# Substitutions in an antibody Fv directed at a DUF7723 domain-containing protein

The surface covered by this antibody Fv comprises β-strands, adjoining loops and the partly helical N-terminus of a DUF7723 domain-containing protein from Eubacteriales. All structures and binding outcomes are computed predictions, not measurements.

Target sequence: MKLQDKKKIADEADMIINGYAFTKKEDKVFVVHLESFHHVAVIFHDNIIETNMDEIECQIVLDYYHKNKEFLEKNYAEVL

Starting Fv: VH: QITLKESGPTLVKPTQTLTLTCTVSGFSVSSYSVHWIRQPPGKALEWLGVIYGRDPTEYNAAFMSRLTITKDNSKNQVVLTMNNMDPVDTATYYCARFIIEYNLFDYWGQGTLVTVSS VL: DIQMTQSPSSLSASVGDRVTITCKASQDISSYLAWYQQKPGKAPKLLIYDADSRYTGVPDRFSGSGYGTDFTFTISSLQPEDIATYFCQQLYSYPWTFGQGTKLEIK

The predicted pose of the binder on its target:
Amino acid sequence: MKLQDKKKIADEADMIINGYAFTKKEDKVFVVHLESFHHVAVIFHDNIIETNMDEIECQIVLDYYHKNKEFLEKNYAEVL
Amino acid sequence: QITLKESGPTLVKPTQTLTLTCTVSGFSVSSYSVHWIRQPPGKALEWLGVIYGRDPTEYNAAFMSRLTITKDNSKNQVVLTMNNMDPVDTATYYCARFIIEYNLFDYWGQGTLVTVSS
Amino acid sequence: DIQMTQSPSSLSASVGDRVTITCKASQDISSYLAWYQQKPGKAPKLLIYDADSRYTGVPDRFSGSGYGTDFTFTISSLQPEDIATYFCQQLYSYPWTFGQGTKLEIK
């Protein structure tokens, strides 16, 4: 993953929580770990449906998602 | 060694139900999504749908009324069922593995030609 | 649905030529575009993903560029084994859609 790819993902994200970029696209939320760029997840109907993350990381990401999902619906990004 | 192979009937009559099986080796269908894509002779590929490693499915709206994708994790197989076949559904049917972190299809089956004819 | 329009639909070129194929999306798809090579009777072979990244084992003569709606695929120096149909795919939103293809022949 190139450096400009990391910047692009971060710039286009709807929210960034502790290095996880969340991007809503239609009825799904795409999650990328910005530090590693190899850890990704797809959230559909409030659940992770595909990922290469382990179960601990999945729970962390889901906790961030559920606590902050209102920002995905309010049409602004939070820069951290 | 990663492989996918489509199997099933090669000739189907109009109105019949098509069932195709994608048998995979070298990875688990519980860990990766598998997609079905078809190609009518001489035409563009058409994405049909997906079954995710954690079991949800999504379908192309154009086919969703007659399309079902299921899987058997213990057999490492993904099954496509398409009802009410018509001659326009004549195509080569592929299953393919998707890699979410790279957003790409890395392995495709060889494809199976299904002809829908009286 | 996002429509992918390829140009040209067919192309004839000489060995050593630079070949350029374009793909236009009906809406912004960011960089979520792939290019494939398909030979008769074979499954598609991935060449380029994420608009500009070469897949493993793909020769350096194949490249891609673009962002948003306008995308370009280039073969810098055409080889005899490059006879095939080439097509793009958007992976931005379902249903994922494909270009109609460009048939490349060597004269």

H: and L: mark the binder's heavy and light chains; unprefixed residues belong to the target. Numbering is sequential along each chain. Each variant is made from, and compared with, the parent sequence, meaning the best design at that point.

## H:R54G/L:Y32F

Against the target, H:R54G/L:Y32F makes for a worse predicted binder. It removes a positive side chain from CDR-H2 and a hydroxyl from CDR-L1. Neither parent nor variant docks reliably, so contacts cannot explain the result.

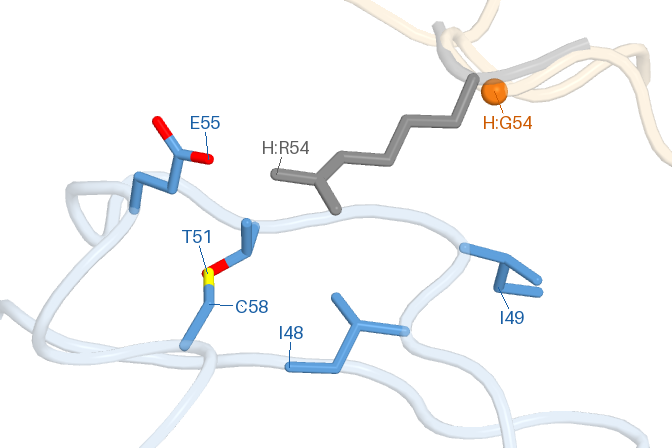
H:R54G, with the old side chain in gray, the new residue in orange, and target Ile48, Ile49, Thr51, Glu55 and Cys58 in blue. Dashes in these pictures mark polar contacts in a single prediction; some don't hold up in repeat predictions, and the text doesn't count them.

## H:R54V/H:E58V

By the model's reckoning, H:R54V/H:E58V is a weaker binder than the parent sequence. Two charged CDR-H2 residues become small, branched hydrophobes. The pose remains uncertain, and their effects cannot be separated.

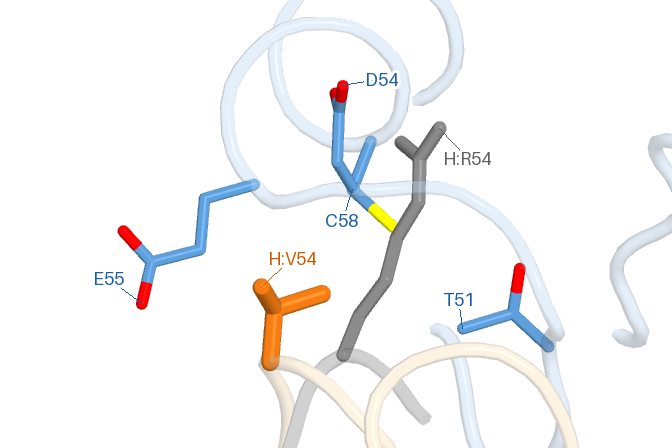
H:R54V, with the parent overlaid on the new pose, near Thr51, Asp54, Glu55 and Cys58.

## L:D52L

L:D52L is predicted to make little difference on the target. Removing this CDR-L2 carboxylate leaves the binding mode unresolved, and the substitution is not kept.

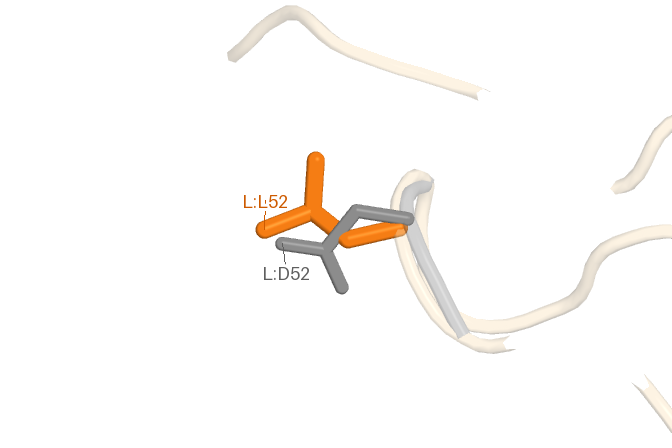
L:D52L, with the parent overlaid on the new pose and no target residue close enough to draw.

## H:R54F/H:E101A

The affinity of H:R54F/H:E101A is estimated to be lower than that of the parent sequence. An aromatic ring replaces the arginine while CDR-H3 loses an acid, with no dependable pose to interpret.

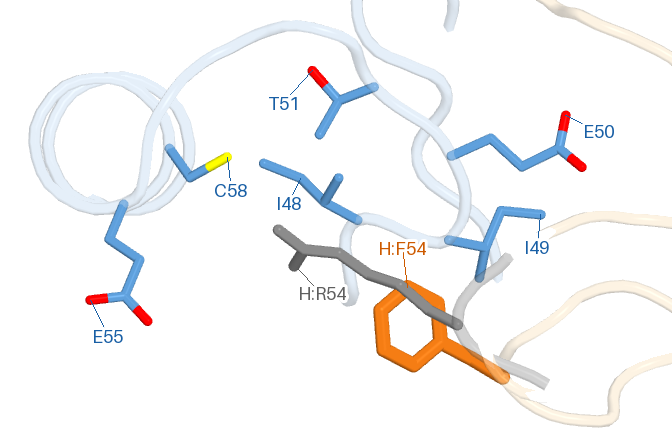
H:R54F near Ile48, Ile49, Glu50, Thr51, Glu55 and Cys58.

## H:R54F/L:S31D

The computed outcome for H:R54F/L:S31D, relative to the parent sequence, is a loss. The same phenylalanine now accompanies an added negative charge in CDR-L1, and placement is still uncertain.

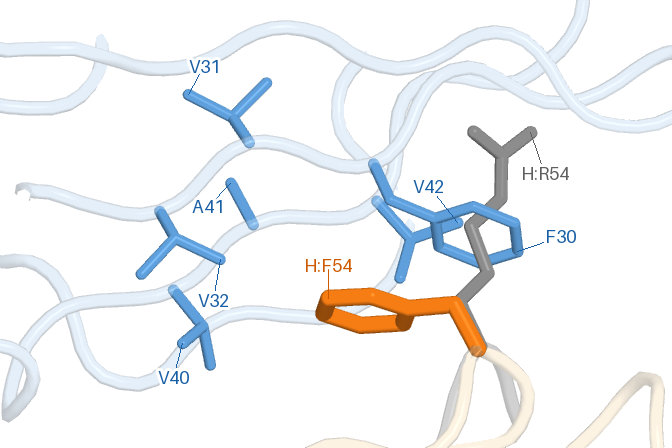
H:R54F, with the parent overlaid on the new pose, near Phe30, Val31, Val32, Val40, Ala41 and Val42.

## H:R54F/H:I99S

With H:R54F/H:I99S applied, binding is expected to be reduced. Alongside the phenylalanine, a small polar residue replaces a CDR-H3 hydrophobe. No trustworthy contacts are available.

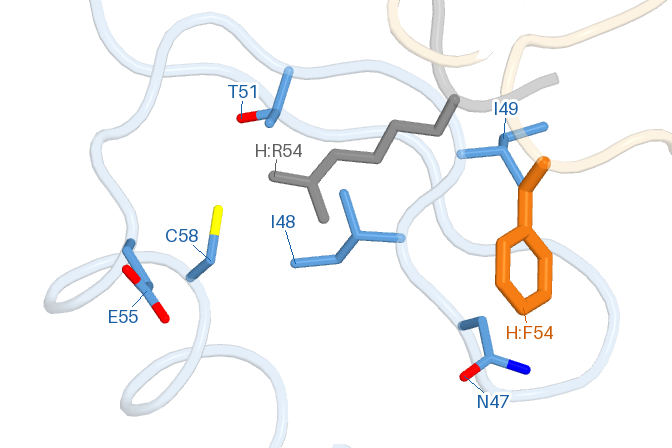
H:R54F near Asn47, Ile48, Ile49, Thr51, Glu55 and Cys58.

## H:R54Y

H:R54Y makes for a worse binder in the prediction. This single substitution isolates the position, although the pose stays unresolved. Since the glycine, valine and phenylalanine variants also fall behind, arginine's charge or hydrogen bonding plausibly matters here.

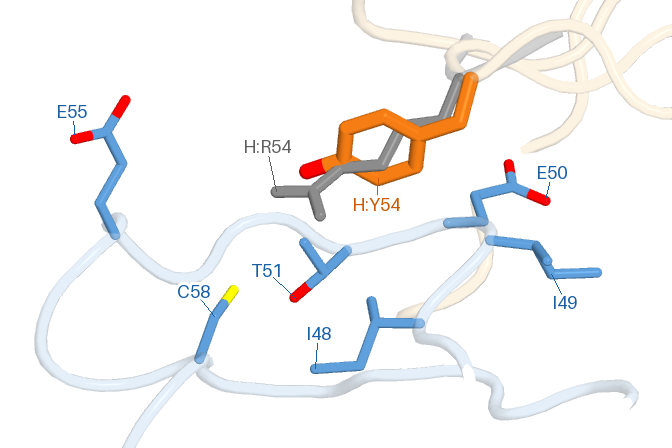
H:R54Y near Ile48, Ile49, Glu50, Thr51, Glu55 and Cys58.

## H:G53L

As modelled, H:G53L is a stronger binder than the parent sequence. A well-defined pose now emerges, with H:Leu53 of CDR-H2 resting against Ile49 and Glu50 on a target strand. Leucine supplies nonpolar surface that glycine lacks and restricts backbone flexibility; either could help seat the loop. The substitution is carried forward.

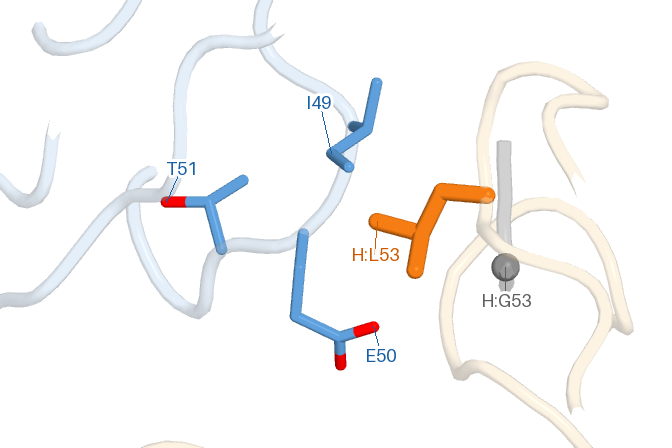
H:G53L beside Ile49, Glu50 and Thr51.

## H:E58D/H:Y102D

For H:E58D/H:Y102D, the prediction is a probable improvement. H:Asp58 keeps the glutamate's salt bridge to Lys28 using a shorter, less flexible side chain. In CDR-H3, H:Tyr102 lies against His38, whereas H:Asp102 has no persistent partner. Elsewhere, H:Tyr52 gains packing with Lys28 and H:Arg54 loses it with Ile49. These mixed changes do not clearly explain the gain, and both substitutions are carried forward without individual credit.

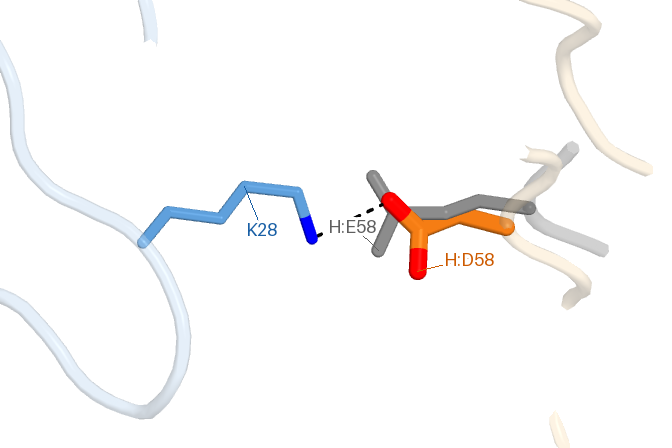
H:E58D beside Lys28.

## H:P56N/L:S53D

The affinity of H:P56N/L:S53D is estimated to be higher than that of the parent sequence. In CDR-L2, L:Ser53 only grazes Lys2, but L:Asp53 forms a salt bridge with it. In CDR-H2, H:Asn56 keeps the proline's contact with Ile49 and gives up Phe44.

H:Arg54 also gains a hydrogen bond to the Ile48 backbone, L:Asp50 no longer sits near the like-charged Asp5, and H:Tyr52 leaves Lys28. Better charge matching at the target's N-terminus is a reasonable explanation, though neither substitution is tested alone. Both join the parent sequence.

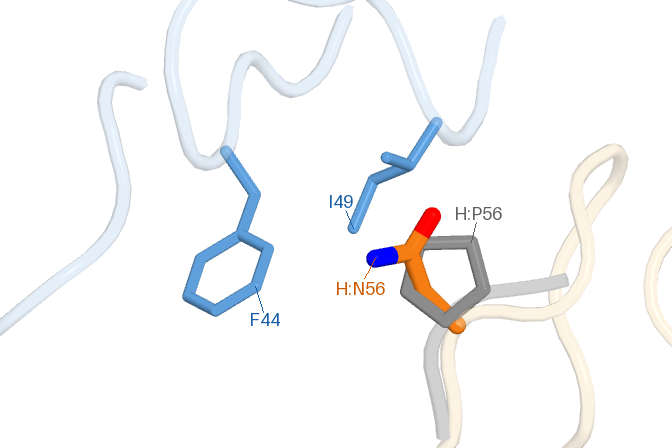
H:P56N beside Phe44 and Ile49.

## H:L104Y/L:S30D

Compared with the parent sequence, H:L104Y/L:S30D gives a predicted loss. L:Ser30 of CDR-L1 hydrogen-bonds to Asp5 on the helix. Aspartate in its place reaches Lys8 for a salt bridge but puts negative charge beside Asp5, which L:Asp50 also approaches again. L:Ser31 loses its packing with Lys2, while H:Tyr52 regains Lys28.

Repulsion may outweigh the new ion pair. Neither leucine nor tyrosine at H:104 makes a lasting target contact, although an indirect effect remains possible.

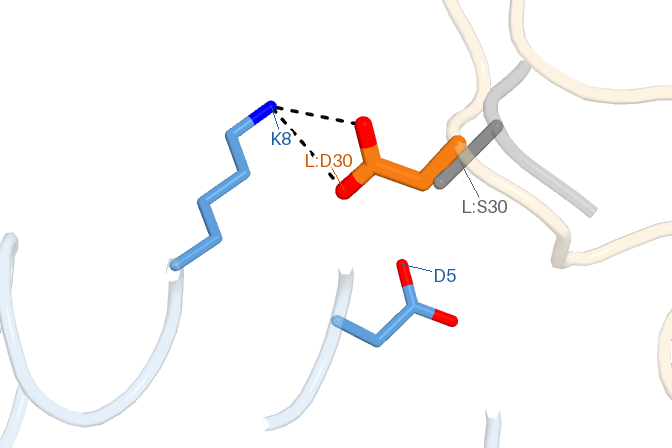
L:S30D beside Asp5 and Lys8.

## L:R54L

With L:R54L applied, binding is expected to be maintained. Neither side chain at this CDR-L2 position consistently engages the target, which may explain the tolerance. H:Asn56 picks up contact with Phe44 without evident benefit, and the parent sequence is retained.

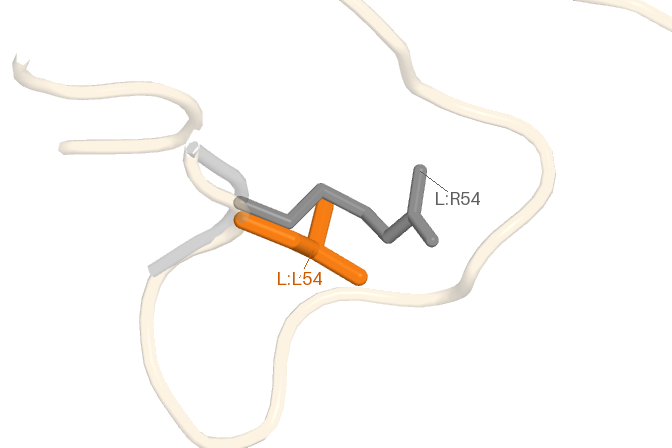
L:R54L, with no target residue close enough to draw.

## H:I100Y/L:S31R

Against the target, H:I100Y/L:S31R makes for a far worse predicted binder. In the parent, H:Ile100 of CDR-H3 nestles against Val40, Glu50 and Thr51, while L:Ser31 contacts Lys2 and hydrogen-bonds to Asp5.

The variant docks differently. H:Tyr100 lies against Phe30, Val42, Ile49 and Glu50, with a backbone hydrogen bond to Lys28, and L:Arg31 merely brushes Glu26. One or both larger side chains may not fit the original arrangement, and arginine would also bring positive charge toward Lys2. New contacts in a shifted pose need not signal a better interface.

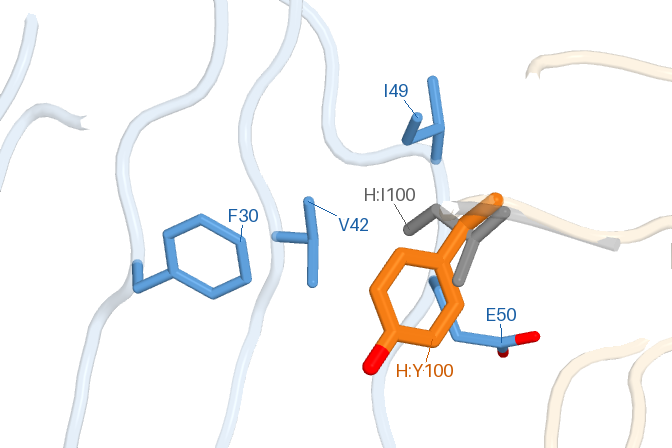
H:I100Y, with the parent overlaid on the new pose, near Phe30, Val42, Ile49 and Glu50.

## H:E101K

By the model's reckoning, H:E101K binds more weakly than the parent sequence. H:Glu101 sits against the loop residues His38 and Asn52; lysine retains only His38. H:Arg54 also loses Asn47, while H:Tyr52 gains Lys28. Glutamate's shape or charge appears to suit these loops better, although it forms no modelled salt bridge.

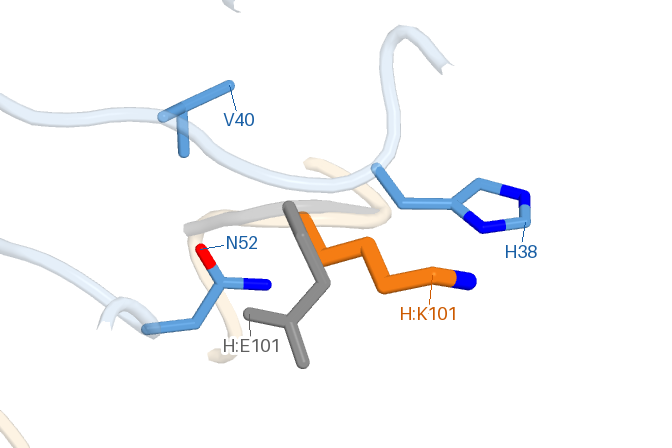
H:E101K beside His38, Val40 and Asn52.

## H:L53G/L:S31D

For H:L53G/L:S31D, the prediction is a large impairment. H:Leu53 makes a backbone-to-backbone hydrogen bond with Ile49 and leans on Glu50; glycine instead makes only a backbone hydrogen bond to Glu50. Neighbouring H:Arg54 trades its Asn47 contact and Ile48 hydrogen bond for packing against Ile48 and Ile49.

L:Asp31 gains a salt bridge to Lys2, but replaces serine's hydrogen bond to Asp5 with a like-charge approach. L:Asp50 loses its bond to the Met1 backbone, and L:Ser30 gains one to Lys8. The earlier benefit of H:G53L alone suggests that its reversal contributes, and repulsion at Asp5 may add to the cost.

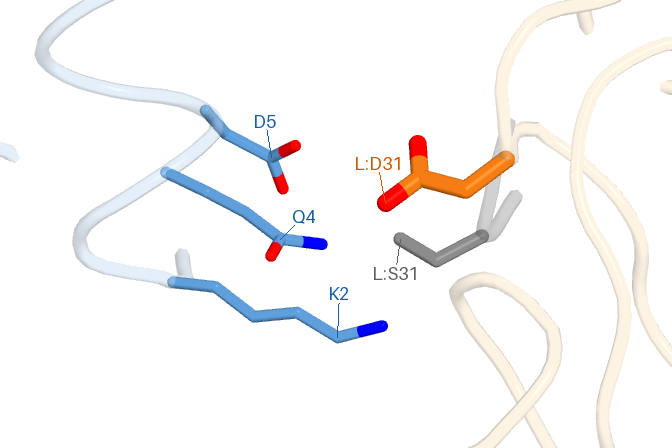
L:S31D beside Lys2, Gln4 and Asp5.

## H:S31T/L:D53Y

The affinity of H:S31T/L:D53Y is estimated to be far lower than that of the parent sequence. The salt bridge from L:Asp53 to Lys2 disappears, with tyrosine only skimming Met1 and Lys2, and L:Asp50 again lies near Asp5. In CDR-H1, threonine loses the marginal contact of H:Ser31 with Thr51. H:Leu53 and H:Asn56 gain packing with Ile49 and Phe44, respectively, while H:Arg54 loses Asn47. Poorer charge pairing seems the likelier cause, but the threonine's effect is not isolated.

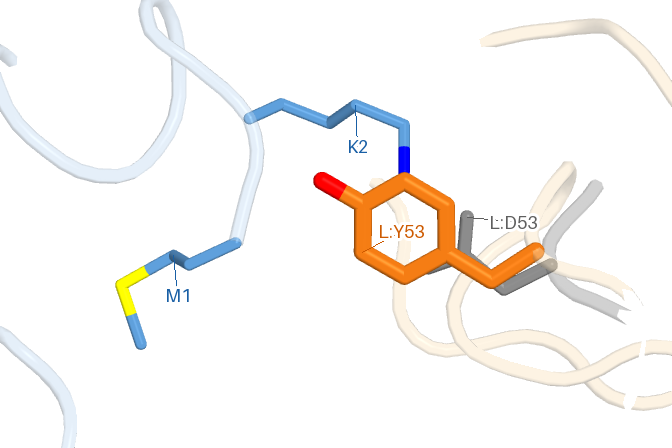
L:D53Y beside Met1 and Lys2.

## H:G53L/H:P56N/H:E58D/H:Y102D/L:S53D

The best design overall combines these substitutions. It is predicted to bind far better than the starting Fv, with a confidently modelled interface.

Final Fv: VH: QITLKESGPTLVKPTQTLTLTCTVSGFSVSSYSVHWIRQPPGKALEWLGVIYLRDNTDYNAAFMSRLTITKDNSKNQVVLTMNNMDPVDTATYYCARFIIEDNLFDYWGQGTLVTVSS VL: DIQMTQSPSSLSASVGDRVTITCKASQDISSYLAWYQQKPGKAPKLLIYDADDRYTGVPDRFSGSGYGTDFTFTISSLQPEDIATYFCQQLYSYPWTFGQGTKLEIK

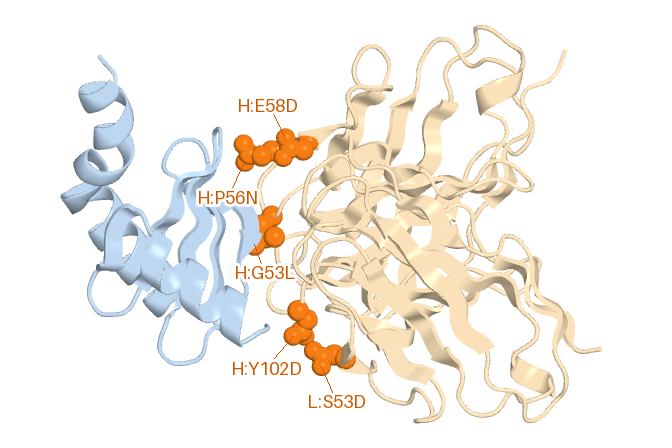
The final complex, with the target in pale blue, the binder in pale orange and side chains that differ from the start as orange spheres.

## What the predictions favor

Along the target's strands, the predictions favor nonpolar packing combined with hydrogen bonding. Leucine is preferred to glycine at H:53, against Ile49 and Glu50, and arginine at H:54 contacts Asn47 and bonds to the Ile48 backbone. H:Tyr52 and H:Asn56 also cover Ile49, H:Ser33 hydrogen-bonds to Glu50, and an acid at H:58 pairs with Lys28. CDR-H3 contributes an aliphatic H:Ile100 against Val40, Glu50 and Thr51, and H:Glu101 beside His38 and Asn52.

At the N-terminus, they favor precisely placed charge. L:Asp50, L:Asp52 and L:Asp53 all form salt bridges with Lys2, whereas nearby Asp5 is met by neutral hydrogen-bond donors: L:Ser30, L:Ser31 and framework L:Tyr67.

Single substitutions argue against glycine at H:53, tyrosine at H:54 and lysine at H:101. Paired substitutions, with less certain attribution, argue against other replacements of H:Arg54, acids facing Asp5, loss of the L:53 carboxylate, and enlarging H:100 and L:31 together.